Engineer: The target is a ParB/RepB/Spo0J family partition protein from Bifidobacterium: MSNYQSDQIKLINTSLIDPHPDNPRKQIGDVTDLAASIKANGLLSPLSVVPHGQRYRVIAGHRRLAACKQAGTGAVPCFVLDLDPLQQLEAMVTENCQREQLTTMEEADAIQG

The starting binder is a nanobody, numbered sequentially along its chain: EVQLVESGGGLVQAGDSLRLSCTASGRTSSIIGTAWFRQAPGKEREFVSVISADGGYTDYADSVRGRFSISADSAKNTVYLQMNSLKPEDTAVYYCAVLLPDTYGPLDRPSTYAHWGQGTQVTVSS

Modelled complex:
Amino acid sequence: MSNYQSDQIKLINTSLIDPHPDNPRKQIGDVTDLAASIKANGLLSPLSVVPHGQRYRVIAGHRRLAACKQAGTGAVPCFVLDLDPLQQLEAMVTENCQREQLTTMEEADAIQG
Amino acid sequence: EVQLVESGGGLVQAGDSLRLSCTASGRTSSIIGTAWFRQAPGKEREFVSVISADGGYTDYADSVRGRFSISADSAKNTVYLQMNSLKPEDTAVYYCAVLLPDTYGPLDRPSTYAHWGQGTQVTVSS
């Protein structure tokens, strides 16, 4: 089994990346400030995705994916994970909990940038 | 570490074609993308083209779109830039650069790229 967190980063065409249909958090919110930051600075951390046929589904970074698409970013670095459906759900739940803890820091960074 | 060598530059006339090569050696398995930049005298390096390591994504600067084509031969650790319909304004030193997993940023910005070749001169006379 591969170490997806360090050895399996790929630069992936954003048009091949979809939001995960089972994402427990259904609302992404307004990503305009994040998209402006990504356009100016690029995506500073990879998305986490799983393969699905010829495409990919986001496990972590749904807001960043939406912001990349709004910014017109053509390709983004991604960790490519090998997860079964239960593992995918568990990973998305964990990411949403960590995301809520970091939201205040992101708002402060966006105001400064 | 990663080392890059460009080749294929030269003196040509407007309308001619050239093919540049960028061959990587060392820890090449960590490369996730390769780009070409160029620098004319007195100007900053400007983005020309980028390709993802698996070949699934390519992009070009507007000034070269439709004339230049980027491709890769992973068996040879080599990325190519096919330059057709060359113009005098394409005259520059051409550099290849690689994107590694732990350095990110806009793909058209030189600071995004970790390692650079020494460059190859392309001169297009009118």
């Amino acid at each position: 089994m591969s170490n997806y967190q360090s050895d399996q980063i790929k630069l992936i065409n954003t048009s091949l990346i979809d939001p995960h249909p089972d994402n427990p958090r259904k609302q992404i919110g307004d990503v305009t400030d994040l998209a402006a930051s990504i356009k100016a600075n690029g995506l500073l951390s990879p998305l986490s995705v799983v393969p699905h046929g010829q495409r990919y589904r986001v496990i972590a970074g749904h807001r960043r994916l939406a912001a990349c698409k709004q910014a017109g970013t053509g390709a983004v670095p991604c960790f490519v994970l090998d997860l079964d459906p239960l593992q995918q759900l568990e990973a998305m739940v964990t990411e949403n909990c960590q995301r809520e803890q970091l939201t205040t820091m992101e708002e402060a960074d966006a105001i400064q940038g | 570490e990663v080392q890059l060598v460009e080749s294929g530059g030269g003196l040509v006339q407007a309308g001619d074609s050239l093919r540049l090569s960028c061959t990587a050696s060392g820890r090449t398995s960590s490369i996730i993308g390769t780009a070409w930049f160029r620098q004319a005298p007195g100007k900053e390096r400007e983005f020309v083209s980028v390709i993802s390591a698996d070949g699934g994504y390519t992009d070009y600067a507007d000034s070269v779109r439709g004339r230049f084509s980027i491709s890769a031969d992973s068996a040879k650790n080599t990325v190519y830039l096919q330059m057709n319909s060359l113009k005098p304004e394409d005259t520059a030193v051409y550099y290849c650069a690689v994107l590694l997993p732990d350095t990110y940023g806009p793909l058209d910005r030189p600071s995004t790229y970790a390692h650079w070749g020494q460059g190859t001169q392309v001169t297009v006379s009118s």

Analyst: All structures and outcomes here are computed predictions about the binding interface, not measurements.

Engineer: Is the A53S mutant a stronger binder?

Analyst: No, it's predicted to be far weaker. Binder A53 in CDR2 has no steady contact with the target, yet adding a hydroxyl leaves no reliable binding arrangement. The contacts don't explain why.

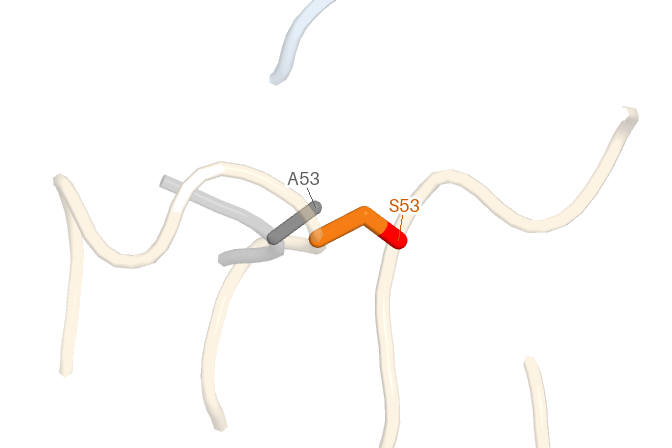
A53S, with the old side chain gray and the new one orange; target residues, blue in close-ups, are too distant to appear. These views use one predicted model apiece and draw its polar contacts as dashes; the text goes by what most predictions agree on, which may be fewer bonds.

Engineer: What is the expected affinity change for I32F+P106K?

Analyst: A predicted decrease. In CDR1, F32 keeps isoleucine's contact with target I9 and adds P77. In CDR3, K106 gives up proline's packing against target N41 and G42. The binder also shifts, so its D54 and L99 stop packing against target K10 and L11, respectively. Those losses may outweigh the gain.

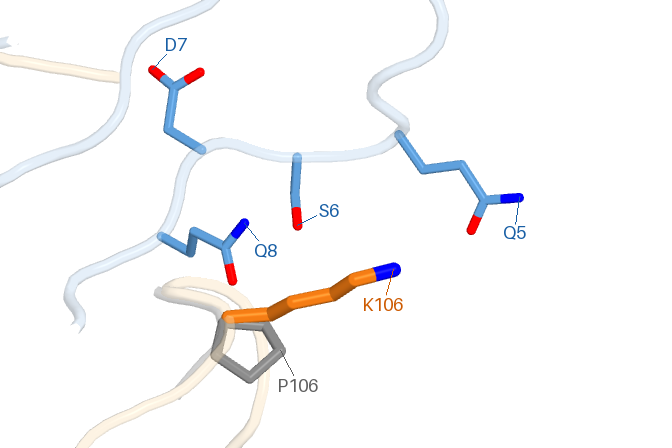
P106K near target Q5, S6, D7 and Q8, with the old binder laid onto the new pose.

Engineer: How's binding affected by Y57L+P106T?

Analyst: Very negatively, in the prediction. Binder Y57 in CDR2 normally lies against target N13, G74 and A75, and binder P106 against N41 and G42. With the aromatic ring and the rigid proline both gone, the nanobody can't be placed confidently. Either edit could be responsible.

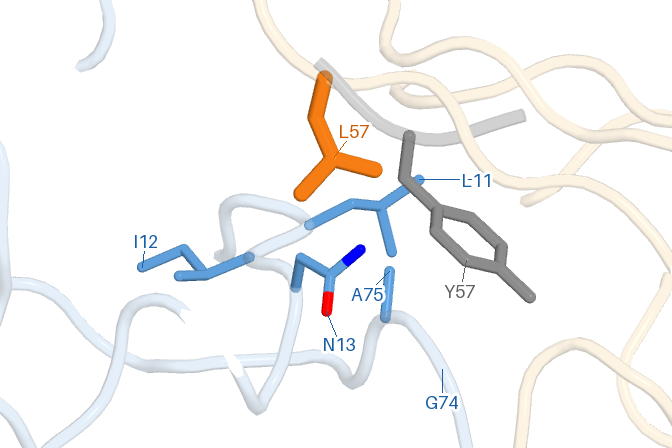
Y57L beside target L11, I12, N13, G74 and A75.

Engineer: Would you expect I32V+L107N to help this binder engage the target?

Analyst: No, it should hinder engagement severely. Binder I32 and L107 cover the target's hydrophobic strand residues I9 and L11. Valine shortens one side chain and asparagine makes the other polar. No dependable complex emerges, perhaps because that patch is poorly covered.

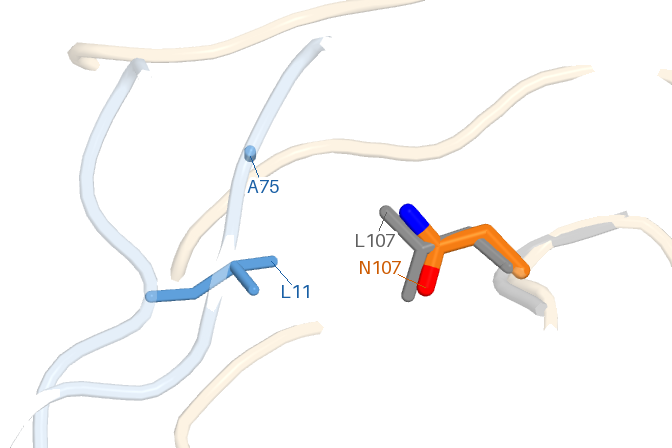
L107N laid onto the earlier design's pose, near target L11 and A75.

Engineer: Does Y104I make a stronger binder?

Analyst: No, a weaker one is predicted. The CDR3 tyrosine spans target L44, P46 and P77, whereas isoleucine reaches only L44. Aromatic rings stack well against prolines, and a short, branched side chain probably can't provide that surface.

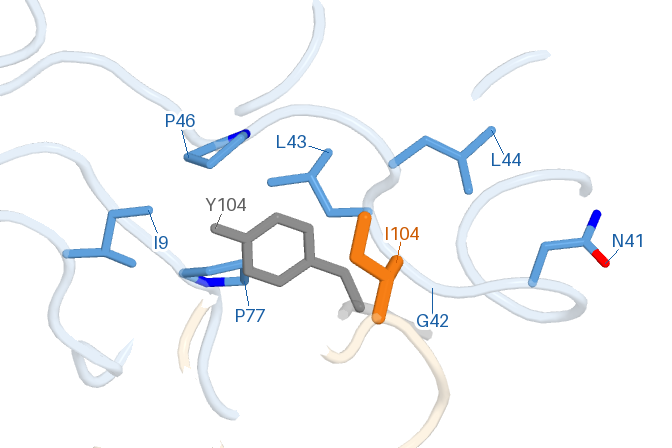
Y104I among target residues including L44, P46 and P77.

Engineer: What affinity change is expected from S52F+Y57S?

Analyst: A large predicted decrease. The binder's small S52 sits against target L11, where phenylalanine may be crowded, while serine at 57 removes the ring lying on target N13, G74 and A75. The binding arrangement becomes uncertain, and the two effects can't be separated.

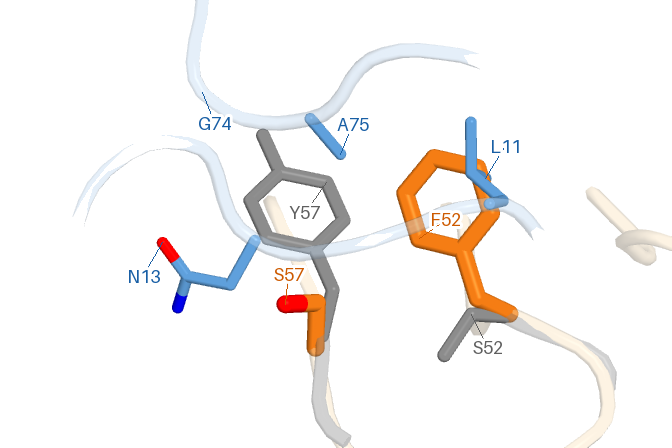
S52F+Y57S laid onto the earlier design's pose, with target L11, N13, G74 and A75.

Engineer: How does D102N+P106K affect binding?

Analyst: Positively, by the prediction, so this becomes the best design so far. Where proline rested against target N41 and G42, K106 keeps N41 and hydrogen-bonds to the backbone of target K39. Lysine can donate a hydrogen bond at this helix end, which proline cannot. Binder position 102 has no steady contact before or after, but removing its charge may also contribute.

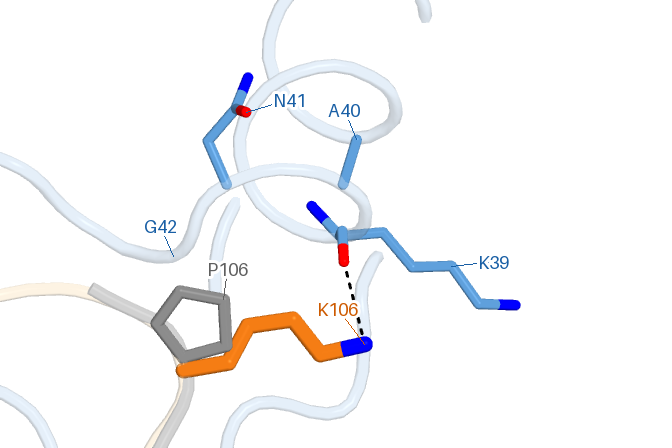
P106K beside target K39, A40, N41 and G42.

Engineer: On that new design, would you expect Y57G+K106Y to help engagement?

Analyst: No, it should hinder it greatly. Glycine strips away the side chain facing target N13, G74 and A75, and a bulky ring replaces the lysine bonded to target K39. Either could explain why no convincing complex forms.

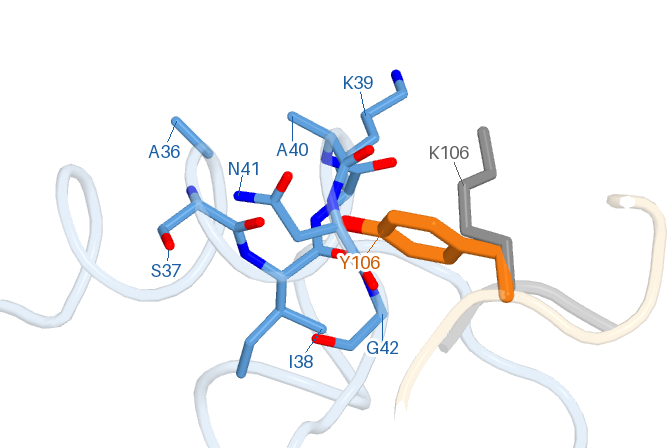
K106Y laid onto the earlier design's pose, along target A36 through G42.

Engineer: Is Y57L alone a stronger binder?

Analyst: No, it's modelled as far weaker, with no trustworthy placement on the target. This isolates position 57, where being hydrophobic isn't enough. Tyrosine's flat face probably fits against target N13, G74 and A75 in a way that branched leucine cannot.

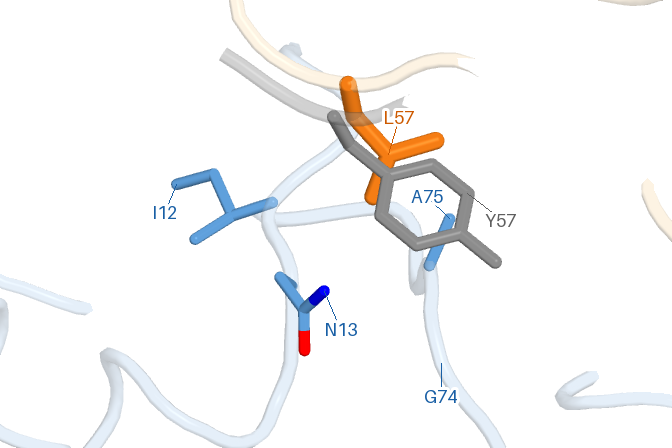
Y57L with target I12, N13, G74 and A75.

Engineer: What is the expected affinity change for P101Y+Y104M?

Analyst: A large computed decrease. Binder Y101 meets target I9 as proline did, and M104 still reaches target L44, P46 and P77, so the contacts alone don't explain it. Flexible methionine may fit less snugly than a ring, or losing proline may loosen CDR3.

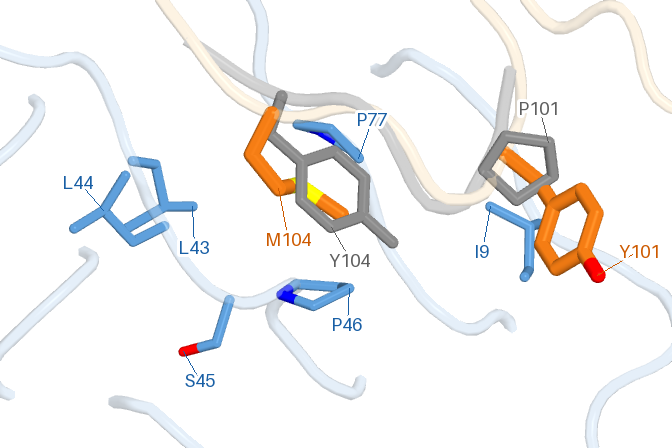
P101Y+Y104M with target residues including I9, L44, P46 and P77.

Engineer: How's binding affected by G55E+T103H?

Analyst: Positively, as modelled, and both edits join the best design so far. Neither position 55 in CDR2 nor 103 in CDR3 steadily touches the target, before or after. An effect on loop shape or charge is possible, but the contacts offer no explanation, and neither edit can take sole credit.

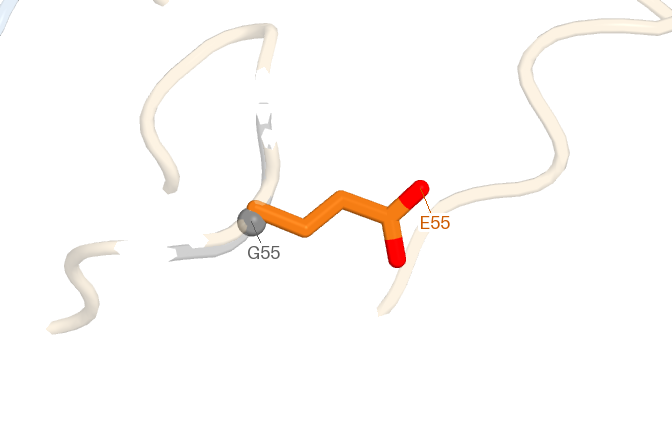
G55E, with no target residue close enough to be drawn.

Engineer: Would you expect the reversal K106P to help engagement?

Analyst: No, it should hinder it. In the best design so far, K106 lies against target A40 and N41 and hydrogen-bonds to the backbones of K39 and N41, the latter through its own backbone. Proline touches N41 and G42 but makes neither bond. Lysine therefore matters in its own right, probably through those bonds, and it stays.

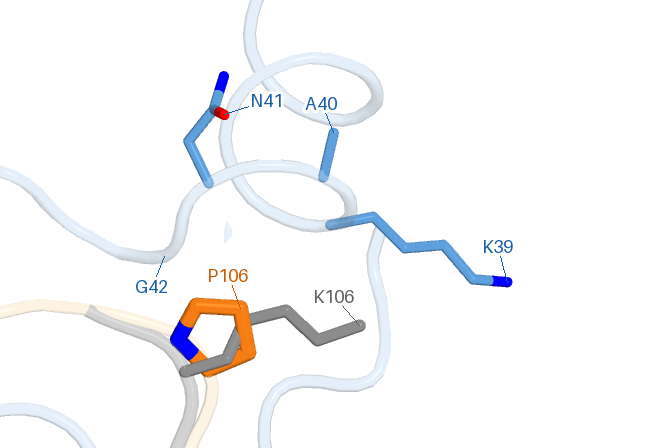
K106P beside target K39, A40, N41 and G42.

Engineer: Is the D54N+R109D mutant a stronger binder?

Analyst: No, it's predicted to be weaker. Binder D54 forms a salt bridge with target K10, while neutral asparagine only grazes target L11 and Y56. Binder R109 hydrogen-bonds to the backbone of target A40, while aspartate, shorter and oppositely charged, finds no steady partner. Both losses plausibly contribute.

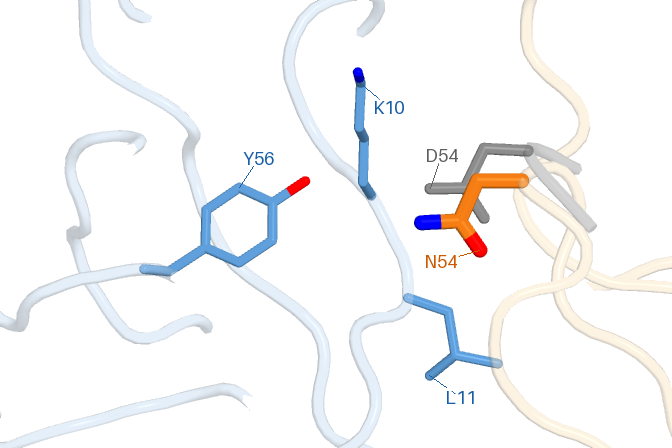
D54N near target K10, L11 and Y56.

Engineer: What affinity change do you expect from I32F alone?

Analyst: A predicted increase, making this the best design so far. Isoleucine touches only target I9, but phenylalanine spreads across I9, K10, L11 and P77. That broader cover seems to outweigh binder L99 losing its packing against L11. The same edit fared worse when paired with P106K on the starting design, where the binder shifted, so its value appears to depend on the surrounding sequence.

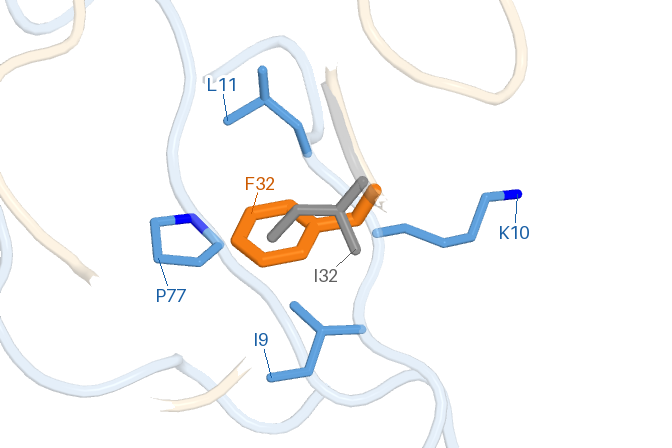
I32F with target I9, K10, L11 and P77.

Engineer: How does L99I+Y104L affect binding?

Analyst: Very negatively, according to the prediction. Binder position 99 only brushes target L11 with either side chain. Y104 now reaches target I9 as well as L44, P46 and P77, and leucine loses I9. That points toward the missing ring, though L99I may share the blame.

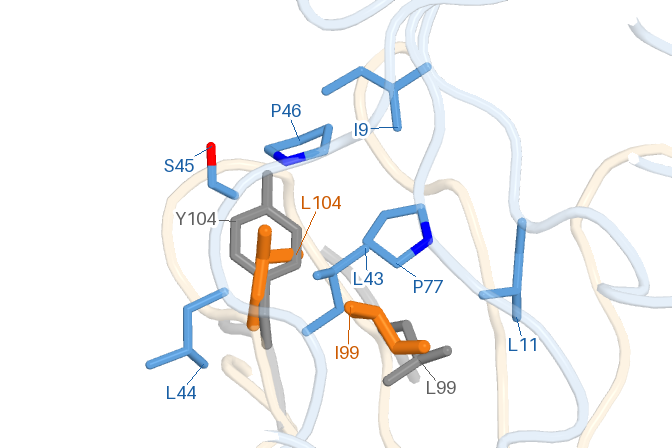
L99I+Y104L with target residues including I9, L11, L44, P46 and P77.

Engineer: Would you expect Y104E to help the binder engage?

Analyst: No, it should hinder engagement badly, and no reliable complex is found. Tyrosine sits among target I9, L44, P46 and P77, all nonpolar. Burying glutamate there would probably mean stripping water from a charge with nothing to balance it.

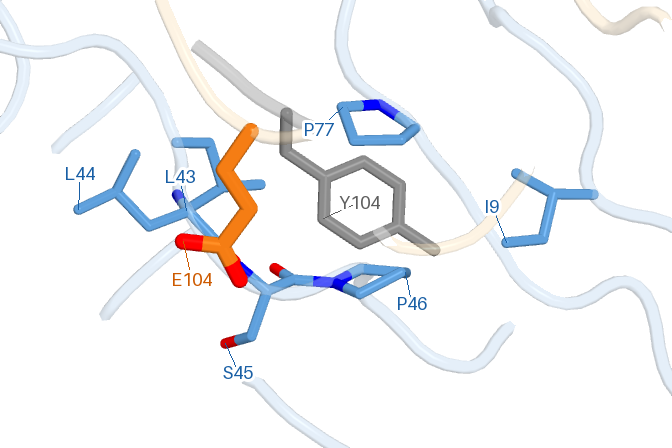
Y104E laid onto the earlier design's pose, near target I9, L44, P46 and P77.

Engineer: Does F32I+H103I give a stronger binder?

Analyst: No, a much weaker one is predicted. Binder position 32 withdraws from target K10, L11 and P77, keeping only I9, although binder L99 regains L11. This fits the value of the phenylalanine ring. Position 103 still has no steady contact, but could add an indirect cost.

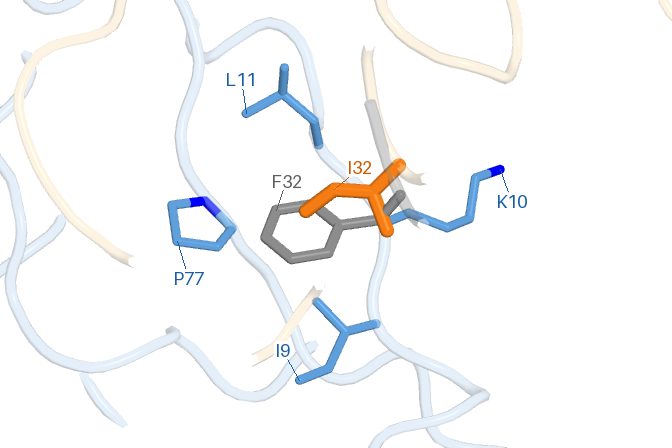
F32I with target I9, K10, L11 and P77.

Engineer: What is the expected affinity change for Y104L+G105S?

Analyst: A steep predicted decrease, with no credible binding arrangement. Leucine removes the ring that spans target I9, L44, P46 and P77. Binder G105 skims target N41 through L44, where serine might crowd the surface or restrict the turn of CDR3. Its separate effect is unknown.

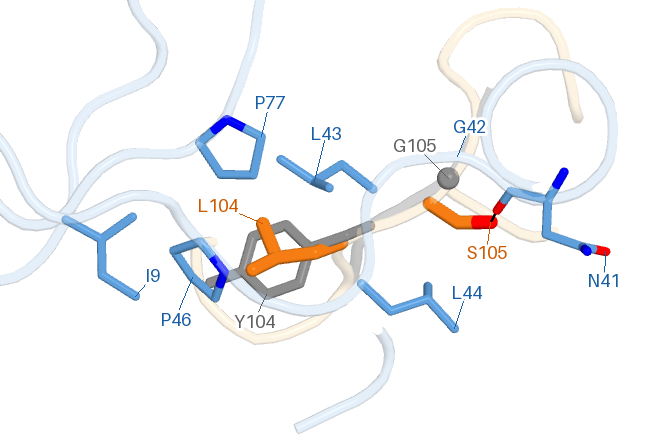
Y104L+G105S with target I9, N41 through L44, P46 and P77.

Engineer: Which design is best overall?

Analyst: The one carrying I32F+G55E+D102N+T103H+P106K. It is predicted to bind far better than the start, with a confidently modelled interface. Its sequence is: EVQLVESGGGLVQAGDSLRLSCTASGRTSSIFGTAWFRQAPGKEREFVSVISADEGYTDYADSVRGRFSISADSAKNTVYLQMNSLKPEDTAVYYCAVLLPNHYGKLDRPSTYAHWGQGTQVTVSS

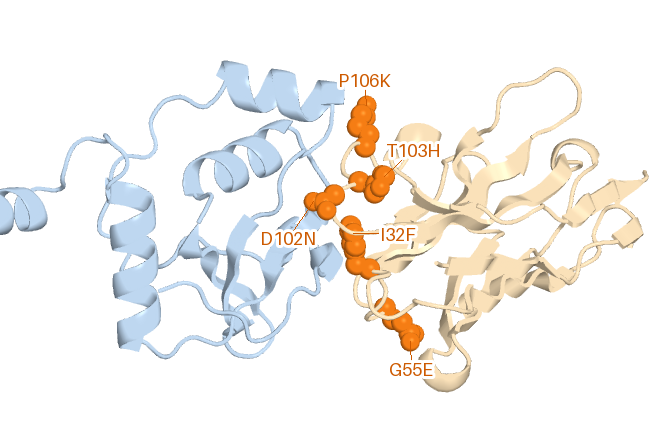
The whole final complex, with the target pale blue, the binder pale orange and side chains that differ from the start as orange spheres.

Engineer: What does this target want from a binder?

Analyst: The predictions favor broad aromatic side chains: binder F32 over target I9, K10, L11 and P77, Y104 against I9, L44, P46 and P77, and Y57 on N13, G74 and A75. Around them, binder P101 covers target I9, while S52 and L107 meet target L11.

They also favor specific polar partners: acidic binder D54 for target K10, and the long hydrogen-bond donors K106 and R109 for the backbone of target K39 and A40. The evidence for D54 and R109 comes from a joint change. Binder E55, N102 and H103 belong to the best design too, though their individual value is unresolved.

The predictions argue most directly against aliphatic replacements for either tyrosine, a negative charge at 104, proline at 106 and serine at 53. Paired edits also suggest caution with bulk at 52, polarity at 107, and changes to P101 or G105.